# A nanobody against a spider GSKIP domain-containing protein

The starting design is a 118-residue nanobody (VHH) that sits against a helical surface of a GSKIP domain-containing protein from Entelegynae. All structures and outcomes here are computed, and none has been checked by experiment.

Target: MTAQDVERCIDWREEALAVIRDVGFAVKNIFISSQLPQSSTEIYFNVETKEGQKFCVELSGYGFRVVSDCFDKVEETYKDQTYYETPYALMDKYSSQFRQCFAAALEKRLSQLTS

Starting design: EVQLVESGGGLVQPGGSLTLSCAASGFTANFDAMAWYRQAPGKKRELVAGVLLGFFWVYMDSVKGRFTISRDNAKNSVYLQMNSLRAEDTAVYYCAAGNWNNEDLHYWGQGTLVTVSS

Predicted starting complex, target first:
């Protein structure tokens, strides 16, 4: 691994925007935090579930982690220290309506692929 | 080149069980959607079961409670456990795979025949 390989950094803003595009239909609101710093190692986005729960998510090379129960805040001792591998795993833990929306969309799309 | 290969089909009596397997060869990239379809003679191909990312499962109504889809991400494999088989389950079963962000499942297997007959 060369120094040039290390400098091929992940564009965390583009990663967060991709997450927003993929899951936005199944939440009430999701957007990148303008209050918290973005760096070469992490970015933060805010989620409001269809149930009305609000939380802030850290996206980094470790995965997705909820960092507080409100927008634009990081709590180092937050109760859930889990790094989820995907935004779907995180959202499934925090929102049952998310699972319902995704399951319905999946069934519709797969059913439309009949020959 | 990606190739999906189904196995596990065969002849079984009503009330019996079979496990279908689908393994990807030549494909190491992360497809996130996999599904089983079936086609009986003279009928249209229909969705049987699907899974997205190992978290979201869907089943057609006629197989709920009898069939279970599962996925082994480490092996890029998907399975269909079929219990309490009925004559109307007789069909060629196809495995399909793709990515959620694509409109279509791009990869399809050649099919494996399941015959349920006394």
């Amino acid at each position: 691994m060369t120094a040039q390989d290390v400098e091929r950094c992940i564009d965390w803003r583009e990663e967060a925007l991709a997450v927003i595009r993929d899951v936005g239909f199944a939440v009430k609101n999701i957007f990148i935090s303008s209050q918290l710093p973005q760096s070469s190692t992490e970015i933060y986005f805010n989620v409001e579930t269809k149930e009305g729960q609000k939380f802030c998510v850290e996206l980094s090379g470790y995965g997705f982690r909820v960092v507080s129960d409100c927008f634009d805040k990081v709590e180092e001792t937050y109760k859930d220290q889990t790094y989820y591998e995907t935004p779907y795993a995180l959202m499934d833990k925090y929102s049952s309506q998310f699972r319902q929306c995704f399951a319905a969309a999946l069934e519709k799309r797969l059913s439309q692929l009949t020959s | 080149e990606v190739q999906l290969v189904e196995s596990g089909g065969g002849l079984v009596q009503p009330g019996g069980s079979l496990t279908l397997s689908c393994a990807a060869s030549g494909f190491t990239a992360n497809f996130d959607a996999m599904a089983w379809y079936r086609q009986a003679p003279g009928k249209k191909r229909e969705l049987v079961a699907g899974v997205l990312l190992g978290f979201f499962w869907v089943y057609m109504d006629s197989v709920k409670g009898r069939f279970t889809i599962s996925r082994d991400n480490a092996k890029n494999s998907v399975y269909l456990q079929m219990n309490s088989l009925r004559a109307e389950d007789t069909a060629v079963y196809y495995c399909a795979a793709g990515n959620w962000n694509n409109e279509d499942l791009h990869y399809w297997g050649q099919g494996t025949l399941v015959t349920v007959s006394s």

Numbering is sequential along each chain and follows no antibody scheme. The binder's CDR2 residues L52, L53, F55, F56 and V58 cover a largely hydrophobic patch that includes target Y88, F98, F102 and L106. In CDR3, W100 lies against target F102, A105, L106 and R109, while binder D104 and L105 reach target L113. Framework residues Y37 and L47 meet the target around its L110.

## Trial 1: F55->D/L105->Y

One would expect the F55->D/L105->Y variant to bind more weakly than the starting design, which remains the baseline, the best design so far. Binder F55 originally touches target A89, and binder L105 touches target L110 and L113. The variant cannot be placed reliably. Adding polarity at either nonpolar contact could be costly, but the effects cannot be separated.

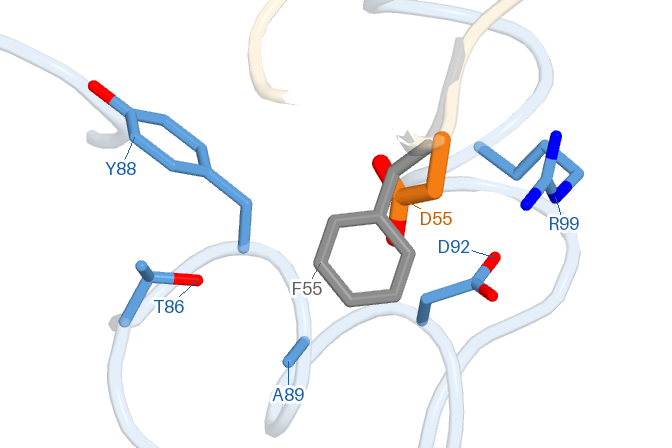
F55->D overlaid on the earlier pose near target Y88, A89 and R99, with the old side chain gray, the new one orange and target residues blue. Dashes in these pictures mark polar contacts in a single prediction; a bond that most other predictions lack is treated as absent in the text.

## Trial 2: F56->I

The F56->I variant is predicted to bind worse and is dropped. Binder F56 nestles among target Y88, F98, R99 and F102, whereas isoleucine yields no dependable pose. The starting interface seems to need the broad ring in this aromatic cluster.

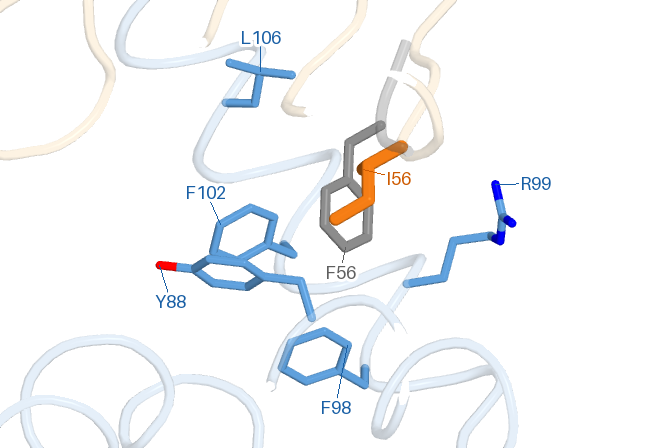
F56->I among target Y88, F98, R99 and F102.

## Trial 3: A33->I

If A33->I is applied, predicted binding goes up. Alanine at this CDR1 position makes no lasting contact, but isoleucine reaches target L106 and L110, plausibly covering exposed hydrophobic surface. The edit enters the baseline.

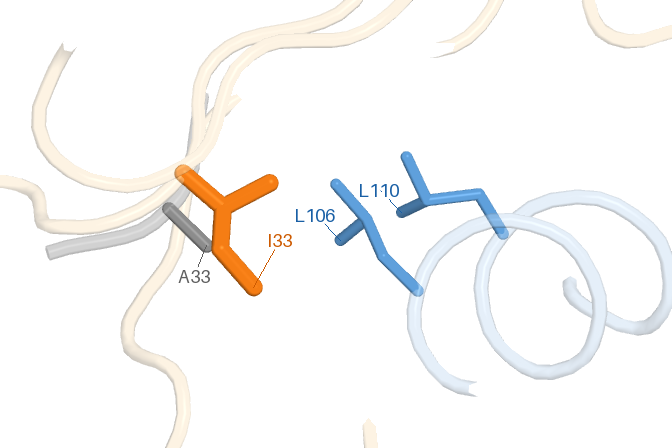
A33->I beside target L106 and L110.

## Trial 4: F56->I

One would expect F56->I, made on the new baseline, to leave binding about as tight. Isoleucine keeps target F102, gains A103 and gives up Y88, F98 and R99. Elsewhere, binder L53 reaches target T86 and binder W100 reaches target D22. Since the same edit hurts in trial 2, binder I33 apparently makes the interface more tolerant. The baseline keeps F56.

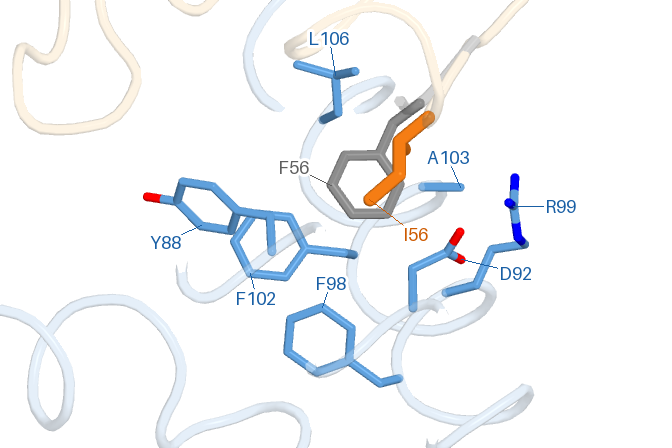
F56->I with target Y88, F98, R99, F102 and A103.

## Trial 5: V58->A

The V58->A variant is predicted to bind about equally and is not adopted. The shorter CDR2 side chain loses target A103 but still touches L106 and E107, which may suffice. Binder L47 gains target S111, while binder D61 comes near the similarly charged target E107.

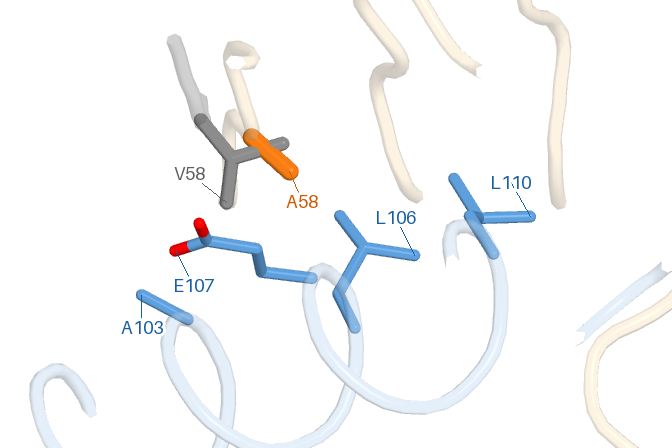
V58->A near target A103, L106 and E107.

## Trial 6: I33->L

If I33->L is applied, computed binding stays flat. Leucine holds target L110 and lets go of L106, suggesting that this position accepts more than one nonpolar shape. The baseline retains I33.

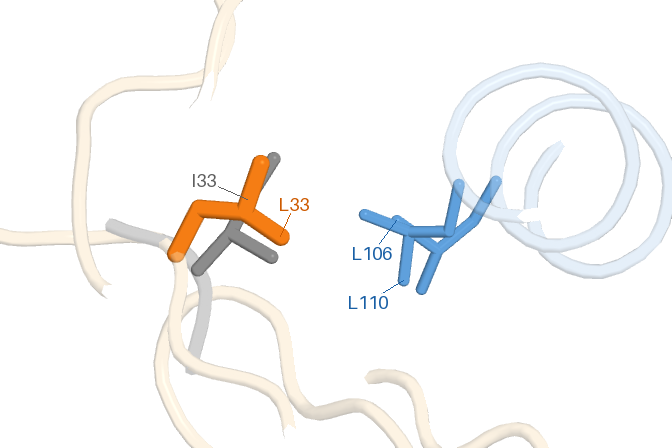
I33->L beside target L106 and L110.

## Trial 7: N102->A

One would expect the N102->A variant to bind about as tightly as the baseline, which stands. This CDR3 position makes a backbone hydrogen bond to target R109 with either residue, so the asparagine side chain appears to add little.

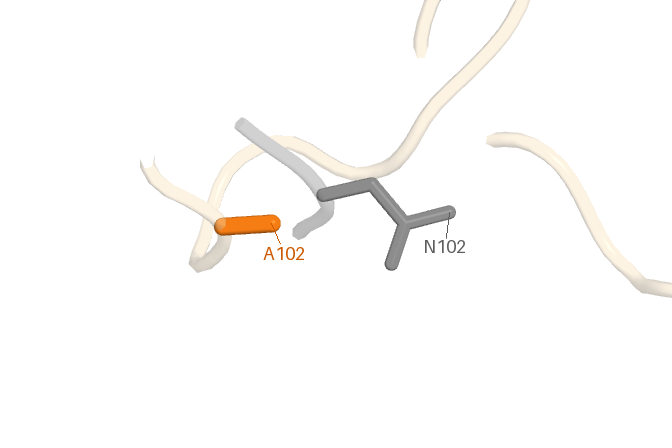
N102->A, with no target residue near enough to draw.

## Trial 8: E103->G

The E103->G variant binds about equally in the model and is set aside. Both residues only graze target R109 and L113. Glutamate can pair with arginine, but here in CDR3 its charge brings no evident net benefit.

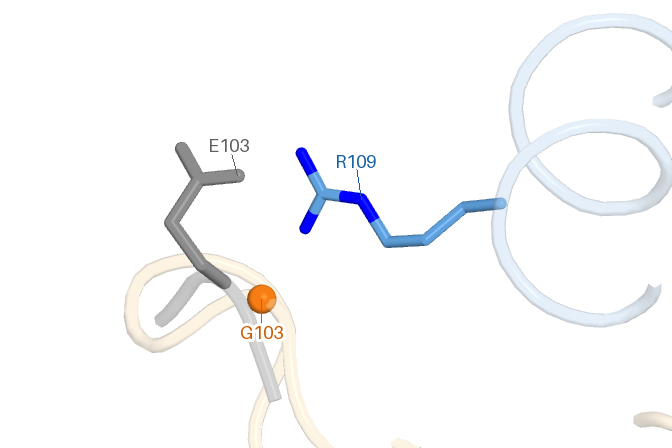
E103->G near target R109.

## Trial 9: G98->L

If G98->L is applied, predicted binding rises. Glycine at this CDR3 position has no persistent contact, while leucine rests on target R109 and L113. Other contacts shift too: binder A35, R45 and H106 gain target L110, T114 and L113, respectively, and binder L105 leaves target L110 and L113. Leucine probably fills a gap against the helix, and it is carried forward.

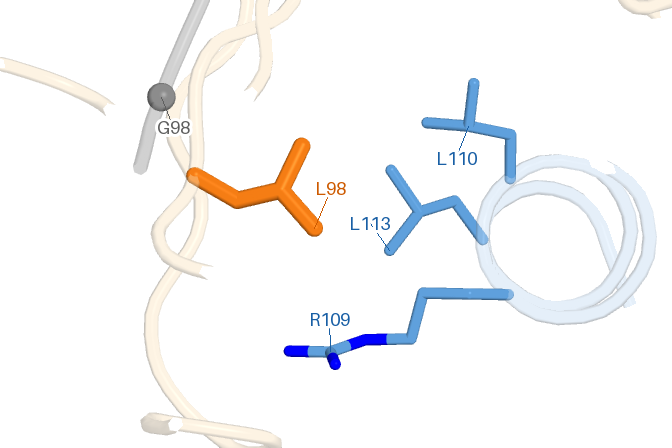
G98->L with target R109, L110 and L113.

## Trial 10: F56->R/A96->S

One would expect the F56->R/A96->S variant to bind far more weakly, and the baseline is unchanged. No reliable pose emerges. Binder A96 has no stable target contact to lose, so the likelier cause is a charge replacing binder F56 among target Y88, F98 and F102. An effect of serine on CDR3 cannot be excluded.

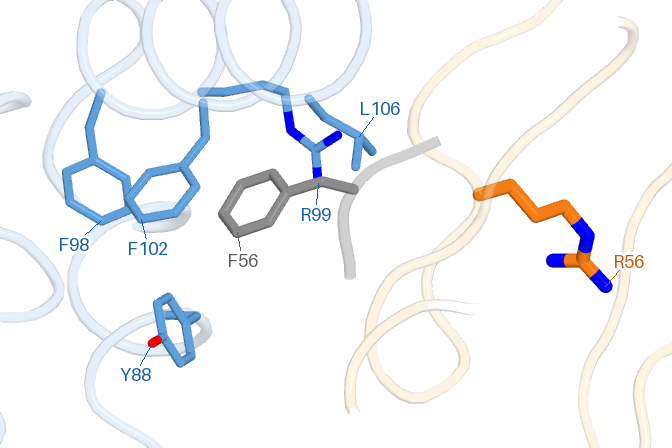
F56->R overlaid on the earlier pose, among target Y88, F98, R99 and F102.

## Trial 11: I33->P/E103->Y

The I33->P/E103->Y variant is predicted to bind better and becomes the baseline. Proline keeps target L106 but releases L110, which binder L98 picks up. Tyrosine touches target Q112 where glutamate touched R109. Binder W100 loses target F25, and binder N101 loses a hydrogen bond to target D22. These exchanges do not clearly explain the gain, and this trial alone credits neither edit.

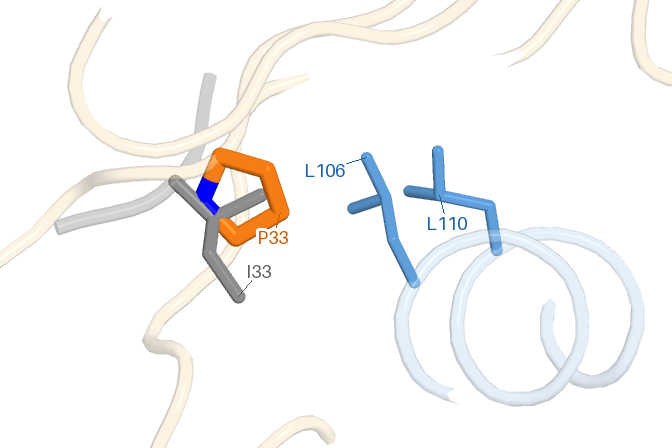
I33->P beside target L106 and L110.

## Trial 12: L98->K

If L98->K is applied, modelled binding falls sharply, so leucine stays. Lysine abandons target L110 and L113 and lies against R109. Binder R45 also loses target T114, although binder F31 and W100 gain target Y88 and F25, respectively. The likely costs are lost hydrophobic packing and a positive charge beside an arginine.

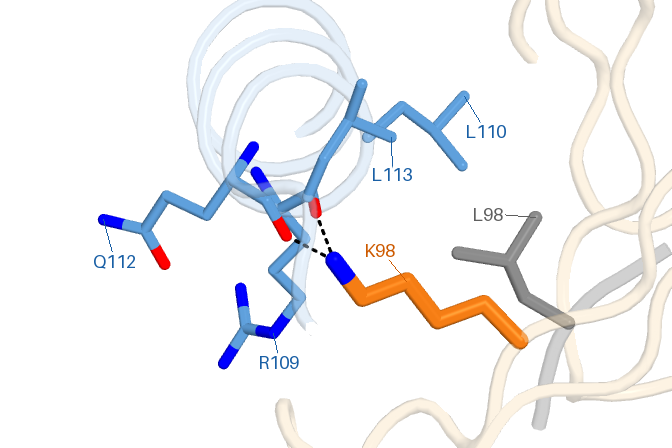
L98->K with target R109, L110, Q112 and L113.

## Trial 13: F55->I

One would expect the F55->I variant to bind about as tightly as the baseline. Packing shifts from target A89 to Y88, and the backbone hydrogen bond to target R99 survives, while binder Y103 loses target Q112. A ring seems optional here, though the baseline keeps F55.

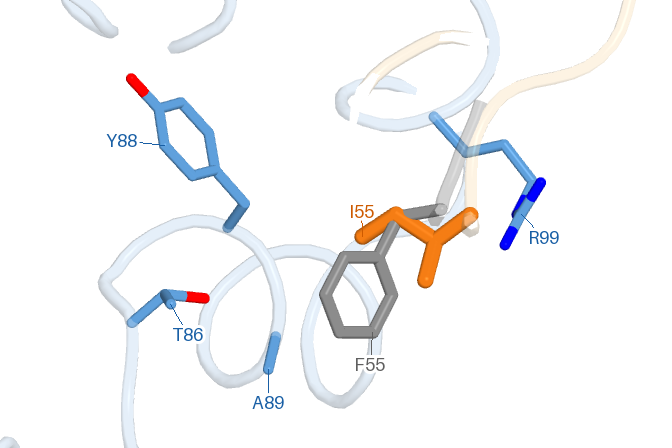
F55->I near target Y88, A89 and R99.

## Trial 14: L98->I

The L98->I variant is predicted to bind about equally and is not adopted. Both isomers contact target L110 and L113. Taken with glycine and lysine, this suggests that nonpolar bulk matters more than where the side chain branches.

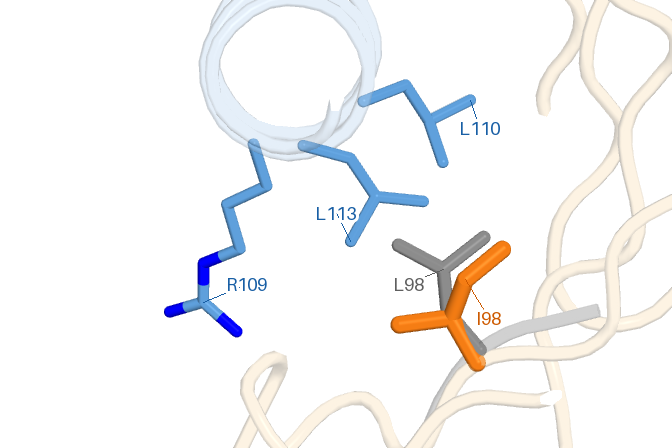
L98->I with target R109, L110 and L113.

## Trial 15: F55->T

If F55->T is applied, predicted binding goes down, and the edit is dropped. Threonine preserves the backbone hydrogen bond to target R99 but loses A89 without a replacement. Binder Y103 loses target Q112, as it does harmlessly in trial 13, so the missing nonpolar packing at binder position 55 is the better explanation.

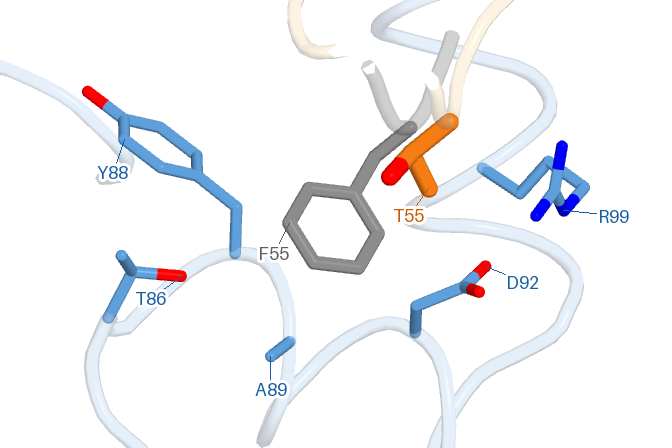
F55->T near target Y88, A89, D92 and R99.

## Trial 16: F56->I/W100->L

One would expect the F56->I/W100->L variant to bind far more weakly, and neither edit is kept. Isoleucine again trades target Y88, F98 and R99 for A103 while holding F102. Leucine retains the backbone hydrogen bond to target R109 but none of tryptophan's packing against F102, A105, L106 and R109. Binder R45 and Y103 also lose target T114 and Q112, respectively. Losing tryptophan probably matters, but it is not tested alone, and the cost of F56->I varies with context.

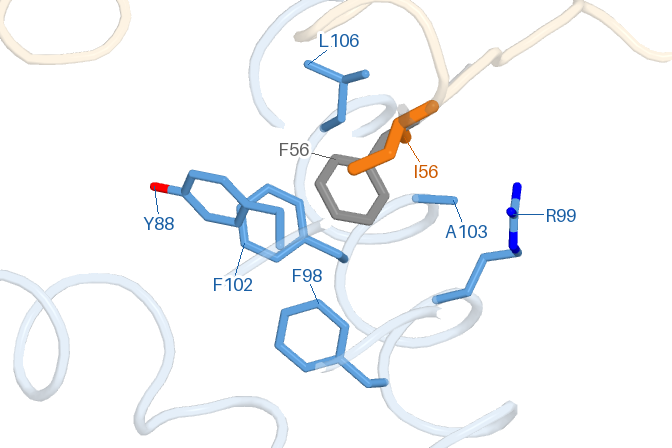
F56->I among target Y88, F98, R99, F102 and A103.

## Trial 17: Y103->E

The Y103->E variant is predicted to bind better and becomes the baseline. Tyrosine's contact with target Q112 disappears and glutamate merely brushes R109, so the contacts do not explain the gain. The reversal does clarify trial 11: this design differs from the trial 9 baseline only by I33->P, which points to proline as the useful edit, perhaps because it restrains CDR1.

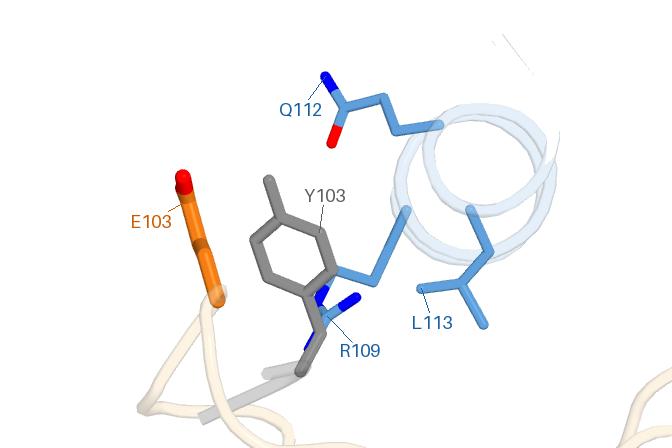
Y103->E near target R109, Q112 and L113.

## The best design and what the target wants

The trial 17 variant ranks highest in the series: EVQLVESGGGLVQPGGSLTLSCAASGFTANFDPMAWYRQAPGKKRELVAGVLLGFFWVYMDSVKGRFTISRDNAKNSVYLQMNSLRAEDTAVYYCAALNWNNEDLHYWGQGTLVTVSS

It differs from the start by A33->P/G98->L, has a confidently modelled interface and is predicted to bind far better.

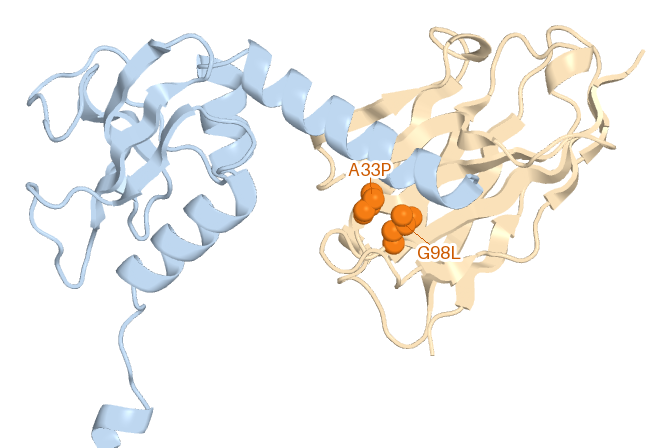
The final complex, with the target pale blue, the binder pale orange and side chains that differ from the start as orange spheres.

The predictions favor continuous nonpolar cover from the target's aromatic cluster of Y88, F98 and F102 along its helical L106, L110 and L113. On the binder, position 98 does best with leucine or isoleucine. Position 33 prefers proline, with isoleucine and leucine next and alanine behind. Position 55 needs a sizeable hydrophobic group such as phenylalanine or isoleucine. Phenylalanine is the dependable choice at 56, and tryptophan is worth keeping at 100. Binder Y37, L47, L52 and L53 also line the interface, though no trial varies them.

Binder positions 58 and 102 tolerate alanine, and 103 tolerates glycine but favors glutamate over tyrosine. The predictions argue against lysine or glycine at 98, threonine at 55 and shrinking F56 and W100 together. Charges at 55 and 56 also look unfavorable, although that evidence comes only from paired edits.